# Shaping a Minibinder Against a Universal Stress Protein

The target was a bacterial universal stress protein.

Target sequence: MSTPTRILVPVDLMEGSQAIVGYAIELGRPFNAAIEVLHVWEPPQYVAPDLLVAAPGWTPQPLEKEALAAAKQSLENFVGTLQGVGNLTQKLVMGEPSAAVIQVAESGGFNLIVMGTHGRRGLPRLLLGSVAQRVVSRAPCPVLTLHVPTAK

Starting minibinder: RRLLFVRAHNRKTGITGYLFIPQEIVERLRAESEGALRNFARAALPPMLDENTTVTIRPIPSAPEAYEN

Predicted starting complex, target first:
């Protein structure tokens, strides 16, 4: 098919995520596209001593389970705020963001990925942030990255 | 791997879209029908395609390099 009928939308649930998903919903509407909103939860590595850490000899369970459950709830809440949804699903996976996006796109037969150009604040030095660049370089399908200005 | 790069920028909204299409998919779409690639690109970019939109199309030999912020 020459139209986007299964669209994967990776989100970090930060400012701008609604605009990215909203774009994908509008894009897919004429084709009744299946939209899947994907959040990749990345386990914490080392952080300051007053935060939970994944360090040698440390078992992140059950604290990791609590953080994962909170991430799942955050995704559910985010999806609940969306408007104009028709054929939309949500998915949470654990792991490295770029690898998870590529794996889900492959296994789910997605024919378009729609994502933000960058996942962090600050001015970009390049067109794409590191996650987006890795996805573009390895994705099994076209990738649309979006830059939505924050100032109106 | 080789990619086709399509950039669309809407002057009114300020939204910019960067569509990256792997070359093997470009070839597949072109083989499908004369307008299939154009139709796919138009389908992926419609919120930005109006009279205020500029579109640039070029091949690129590899994925863009990443740098930290």

All structures and binding outcomes described here were computed, not measured in experiments.

## The pairing strand and the C-terminal loop

The first round made Leu19Met in the binder's second strand, where leucine rested against the target's Leu144. The result was a predicted loss, and the starting sequence remained the working design. Methionine still reached Leu144, so the contacts did not explain the difference, though branched leucine may have fitted more snugly.

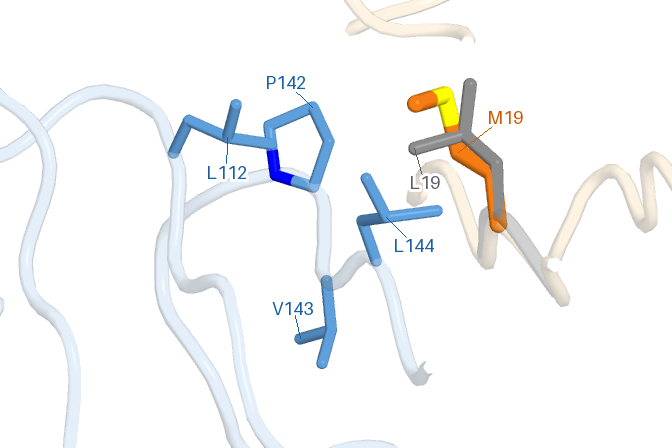
Leu19Met near target Leu112 and Leu144, with the old side chain gray, the new one orange and target residues blue. These views use one predicted model apiece and draw its polar contacts as dashes; the text goes by what most predictions agree on, which may be fewer bonds.

Tyr67Phe changed a residue in the binder's C-terminal loop that had no lasting contact with the target. Predicted binding stayed about level, and the mutation was left behind. Phenylalanine made a backbone hydrogen bond with target Leu127 and lay against Leu128, Gln133 and Val136, while binder Leu29 lost target Ser2. Extra contacts did not by themselves make a better design.

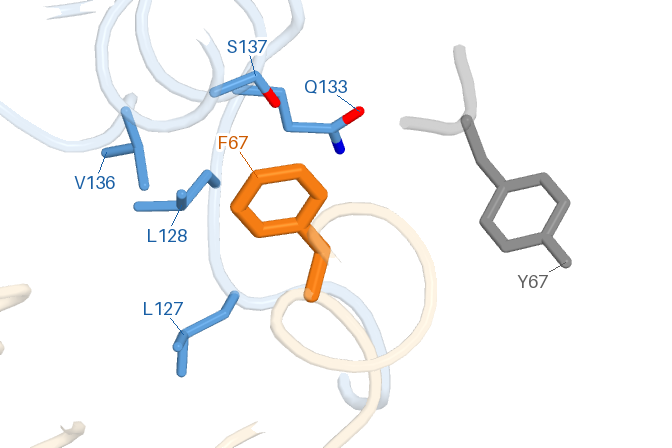
Tyr67Phe near target Leu127, Leu128, Gln133 and Val136, with the old binder overlaid on the new pose.

Back on the strand, Tyr18Asp replaced a residue that leaned on target Leu127 and paired its backbone with Thr145. The variant was expected to be a much stronger binder and became the working design. Aspartate kept the pairing, added a hydrogen bond to Thr145 and gave up Leu127. Elsewhere, binder Glu32 bonded to the backbone of target Met1, and binder Phe20 left target Leu128. The smaller residue may have let the binder settle differently.

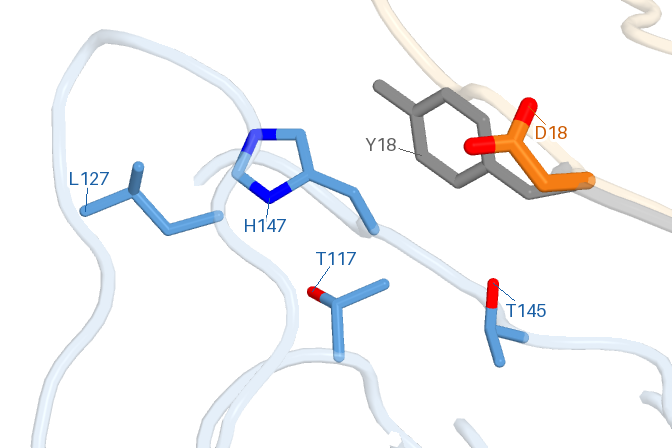
Tyr18Asp beside target Leu127, Thr145 and His147.

Asp18His then put a ring in place of the aspartate bonded to target Thr145. A large predicted loss followed, so aspartate stayed. Histidine kept both Thr145 bonds but restored the earlier pattern: it touched target Leu127, binder Phe20 regained Leu128, and binder Glu32 lost Met1. This suggested that overall seating mattered more here than the extra Thr145 bond.

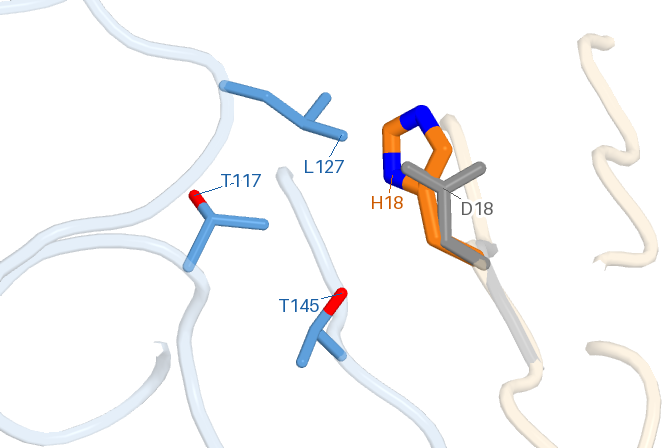
Asp18His beside target Thr117, Leu127 and Thr145.

## The helices and the C-terminal loop

In the binder's second helix, Pro46Arg replaced a proline that only grazed target Tyr23. The mutation was expected to help, and it joined Asp18 in the working design. Arginine hydrogen-bonded to the backbone of target Glu26 and lay against Pro30. Binder Ala44 and Leu45 also gained backbone hydrogen bonds to Tyr23, and binder Phe40 reached target Leu112. Arginine's reach probably contributed, and removing proline may have eased the local backbone.

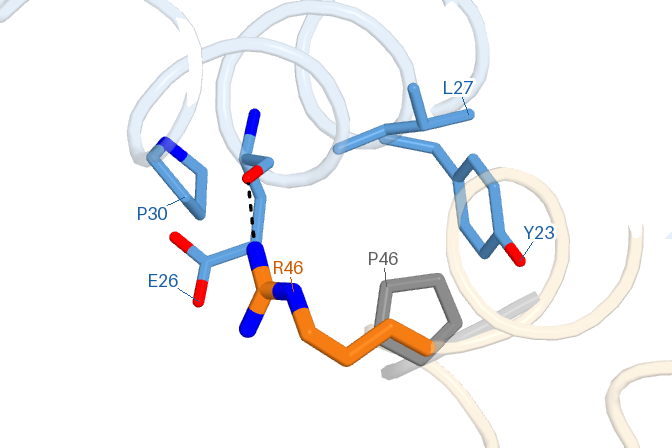
Pro46Arg with target Tyr23, Glu26, Leu27 and Pro30.

The next round repeated Tyr67Phe on this new background, where the tyrosine again lacked a stable partner. No real change in binding was predicted, and tyrosine was retained. This time phenylalanine touched only target Gln133, consistent with a loosely placed loop that contributed little.

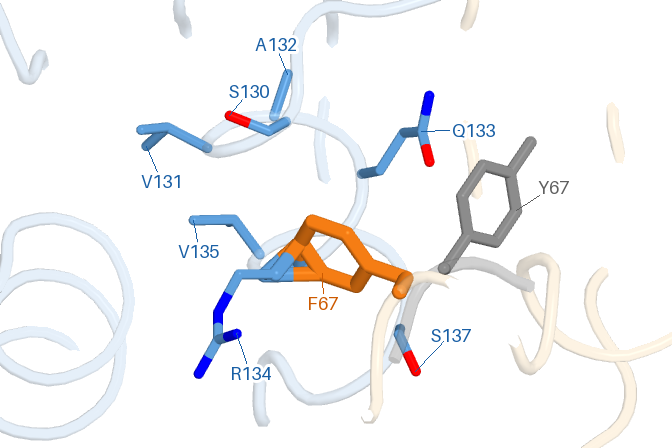
Tyr67Phe near target Gln133, Arg134 and Ser137.

Phe40Leu shrank a second-helix side chain that nestled among target Ser2, Thr3, Pro4, Leu112 and Pro142. This variant was expected to be a weaker binder and was set aside. Leucine merely brushed Ser2 and Pro142, and binder Pro22 lost Pro142, although binder Ile25 gained Cys141. The broad ring seemed to bridge a space that leucine could not fill.

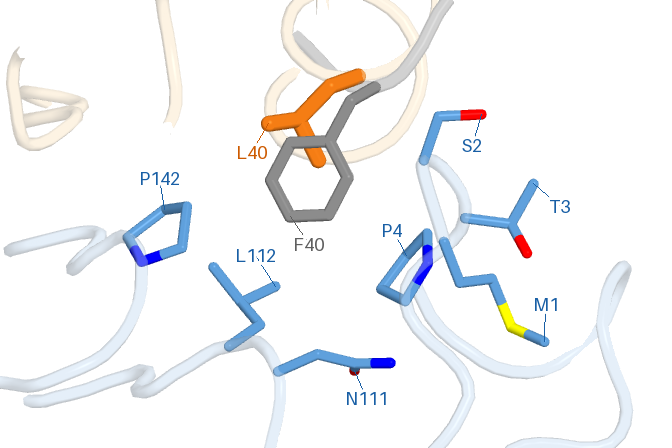
Phe40Leu among target Ser2, Pro4, Leu112 and Pro142.

In the first helix, Leu29Pro altered a residue with only a faint touch on target Met1 and Ser2. It was expected to hurt and was not kept. Proline made no persistent contact, while binder Ile25 and Phe40 picked up Met1. With so little contact to lose, the likelier cause was helix distortion, since proline lacks the amide hydrogen that helical bonding needs.

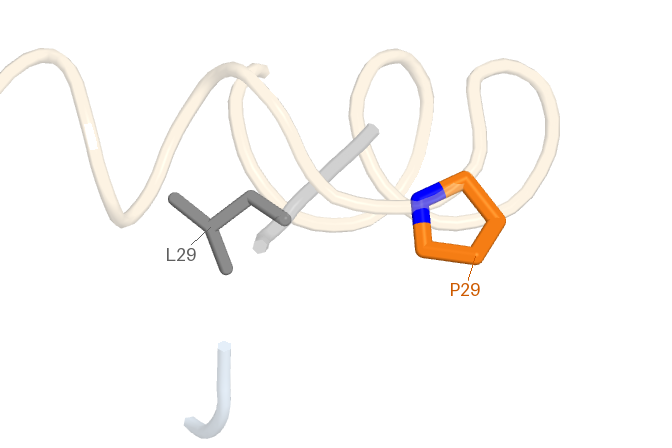
Leu29Pro with the old binder overlaid on the new pose and no target residue near enough to draw.

Further along that helix, Glu32Thr removed a glutamate that lay against target Met1 and hydrogen-bonded to the backbones of Met1 and Ser2. The predicted effect was neutral, and Glu32 stayed. Threonine held none of those contacts, suggesting that bonds to a chain end, which is often mobile and hydrated, were worth little.

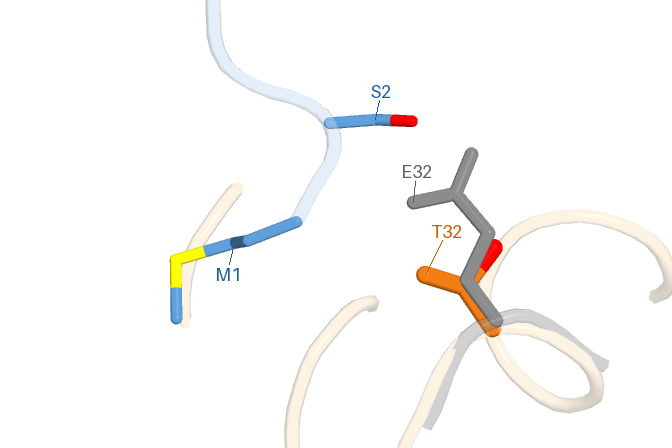
Glu32Thr beside target Met1 and Ser2.

## The strand and the binder's N-terminus

Phe20Ser took the ring from a strand residue that touched target Val136 and paired with the backbone of Val143. Binding was expected to be much the same, so the working design did not change. Serine lost Val136, kept the pairing and added a hydrogen bond to the Val143 backbone, while binder Asp18 gained one to Thr145. Either these bonds compensated or the ring mattered little.

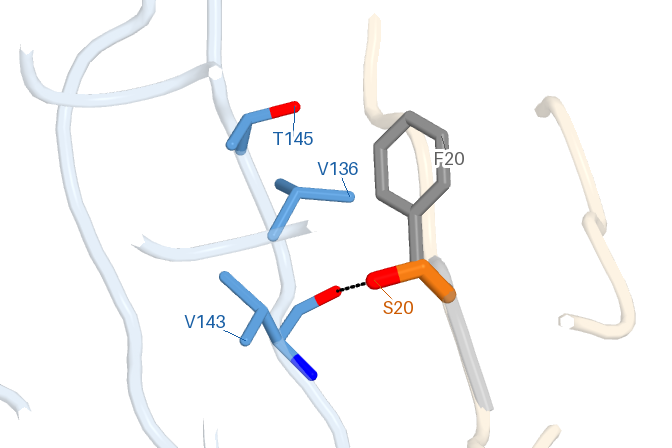
Phe20Ser with target Val136, Val143 and Thr145.

Arg1Tyr changed the binder's first residue, which hydrogen-bonded to the backbones of target Val136, Ser137 and Ala139 and rested on Arg138. The round ended in a predicted loss, and arginine was kept. Tyrosine found no regular partner, and binder Ile15 lost target Val148. Arginine's several hydrogen-bond donors probably suited the carbonyls exposed at the end of this target helix.

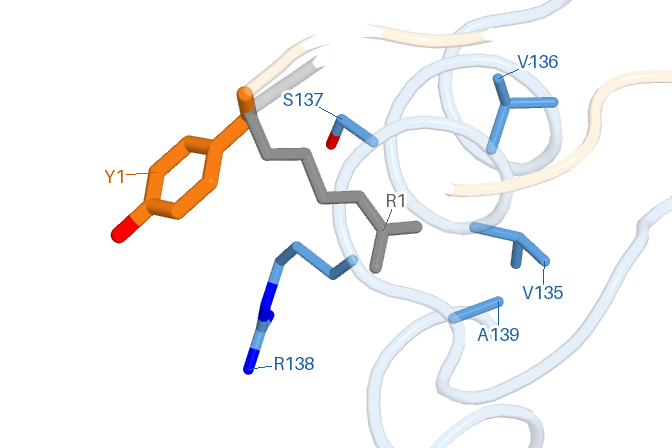
Arg1Tyr near target Val136, Ser137, Arg138 and Ala139.

## The second helix and the strand

Met48Phe put an aromatic ring where the binder's methionine met target Tyr23. A weaker binder was predicted, and the mutation was dropped. Phenylalanine touched both Tyr23 and target Leu146, but binder Leu45 lost its backbone hydrogen bond to Tyr23. The rigid ring may have disturbed a fit that flexible methionine allowed.

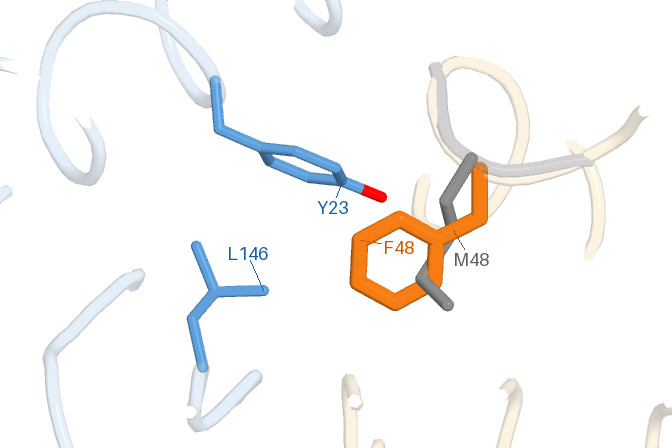
Met48Phe beside target Tyr23 and Leu146.

Nearby, Leu45Ile changed the residue whose backbone bonded to target Tyr23. It was expected neither to help nor to hurt, and leucine remained. Isoleucine only skimmed Tyr23, without the bond, so losing that bond alone probably did not explain the previous round.

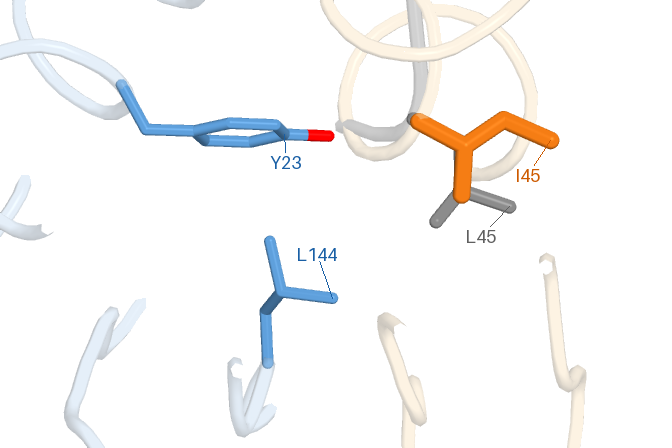
Leu45Ile near target Tyr23 and Leu144.

Phe20Leu revisited the strand position that contacted target Val136 and paired with Val143. Predicted binding was essentially unchanged, and phenylalanine stayed. Leucine preserved both interactions. Together with the serine variant, this pointed to the backbone as the main contribution of position 20.

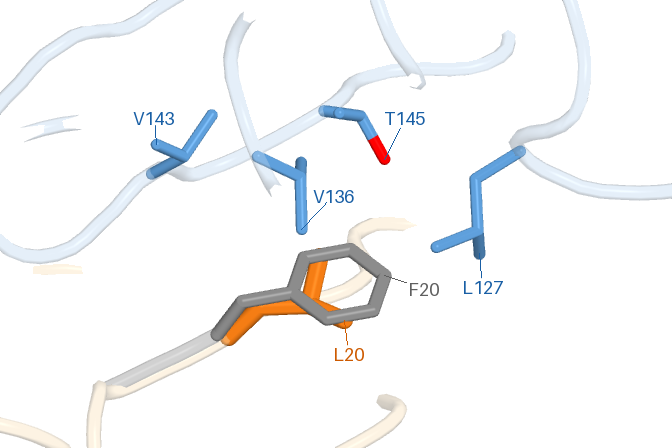
Phe20Leu with target Leu127, Val136 and Val143.

Phe40Glu introduced a charge where the ring spanned target Ser2, Thr3, Pro4, Leu112 and Pro142. It was expected to hurt and went no further. Glutamate made only glancing contact with target Thr3, Asn111 and Pro142. As with leucine, binder Pro22 lost Pro142 and binder Ile25 gained Cys141, so the missing ring was a likelier common cause than charge.

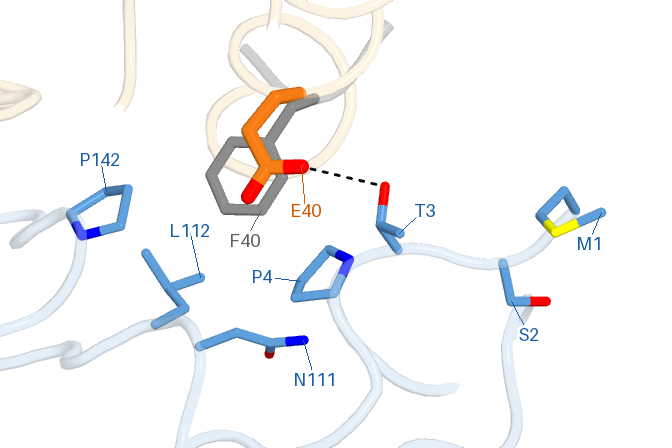
Phe40Glu among target Thr3, Asn111, Leu112 and Pro142.

Leu19Lys placed a long, charged side chain where leucine met target Leu144. The predicted loss was large, and leucine was retained. Lysine shifted to target Pro142, and binder Phe40 lost Thr3, Pro4 and Leu112. New contacts from binder Asp18 to Thr145, and from binder Ala63 to Val136 and Ser137, did not compensate. A charge on this nonpolar surface probably unsettled the neighboring packing.

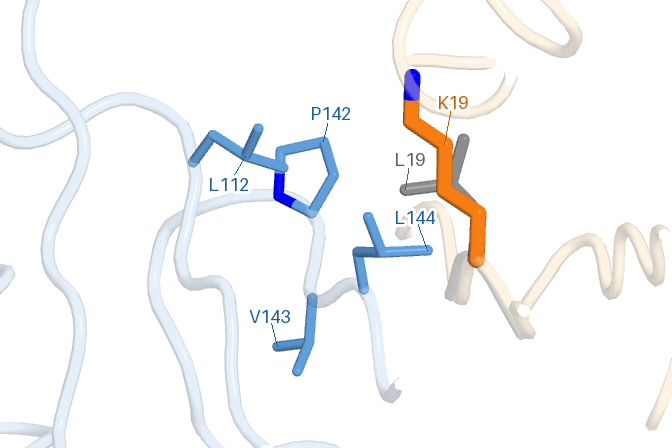
Leu19Lys near target Leu112, Pro142 and Leu144.

Asp18Tyr restored the starting residue, now alongside Arg46, where aspartate made only its backbone pairing with target Thr145. The variant was expected to bind about equally well, and Asp18 stayed. Tyrosine kept the pairing and regained target Leu127, while binder Phe20 regained Leu128. The contacts did not explain the contrast with Tyr18Asp, though the anchoring gained with Arg46 may have made position 18 less influential.

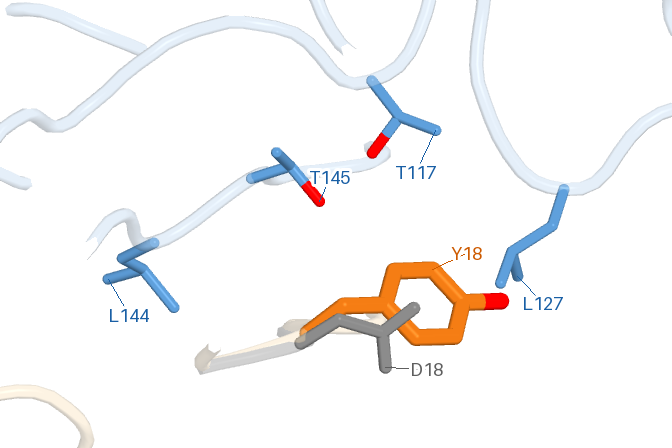
Asp18Tyr beside target Thr117, Leu127 and Thr145.

## The whole interface

The best design carried Tyr18Asp and Pro46Arg. It was expected to be a much stronger binder than the start, and its interface was modelled with confidence.

Final sequence: RRLLFVRAHNRKTGITGDLFIPQEIVERLRAESEGALRNFARAALRPMLDENTTVTIRPIPSAPEAYEN

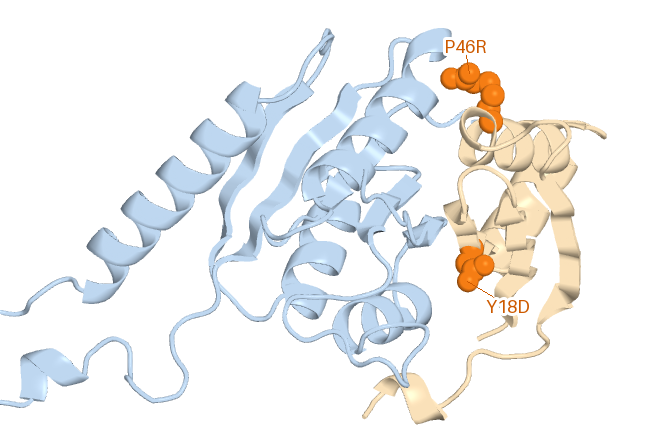
The final complex, with the target pale blue, the binder pale orange and side chains that differ from the start as orange spheres.

The predictions favored a binder strand paired through positions 16, 18 and 20 with the backbones of target His147, Thr145 and Val143. Around it, they favored leucine at 19 against target Leu144 and a large aromatic ring at 40 among target Pro4, Leu112 and Pro142. Arginines at 1 and 46 suited the target's exposed backbone, and methionine at 48 fared better than phenylalanine beside target Tyr23. Aspartate was the safest choice tried at 18, although tyrosine matched it once Arg46 was present.

Binder positions 20, 32, 45 and 67 tolerated the mutations tried, without predicted gain. The predictions argued against methionine and especially lysine at 19, losing the ring at 40, proline at 29, tyrosine at 1 and, at least without Arg46, histidine at 18.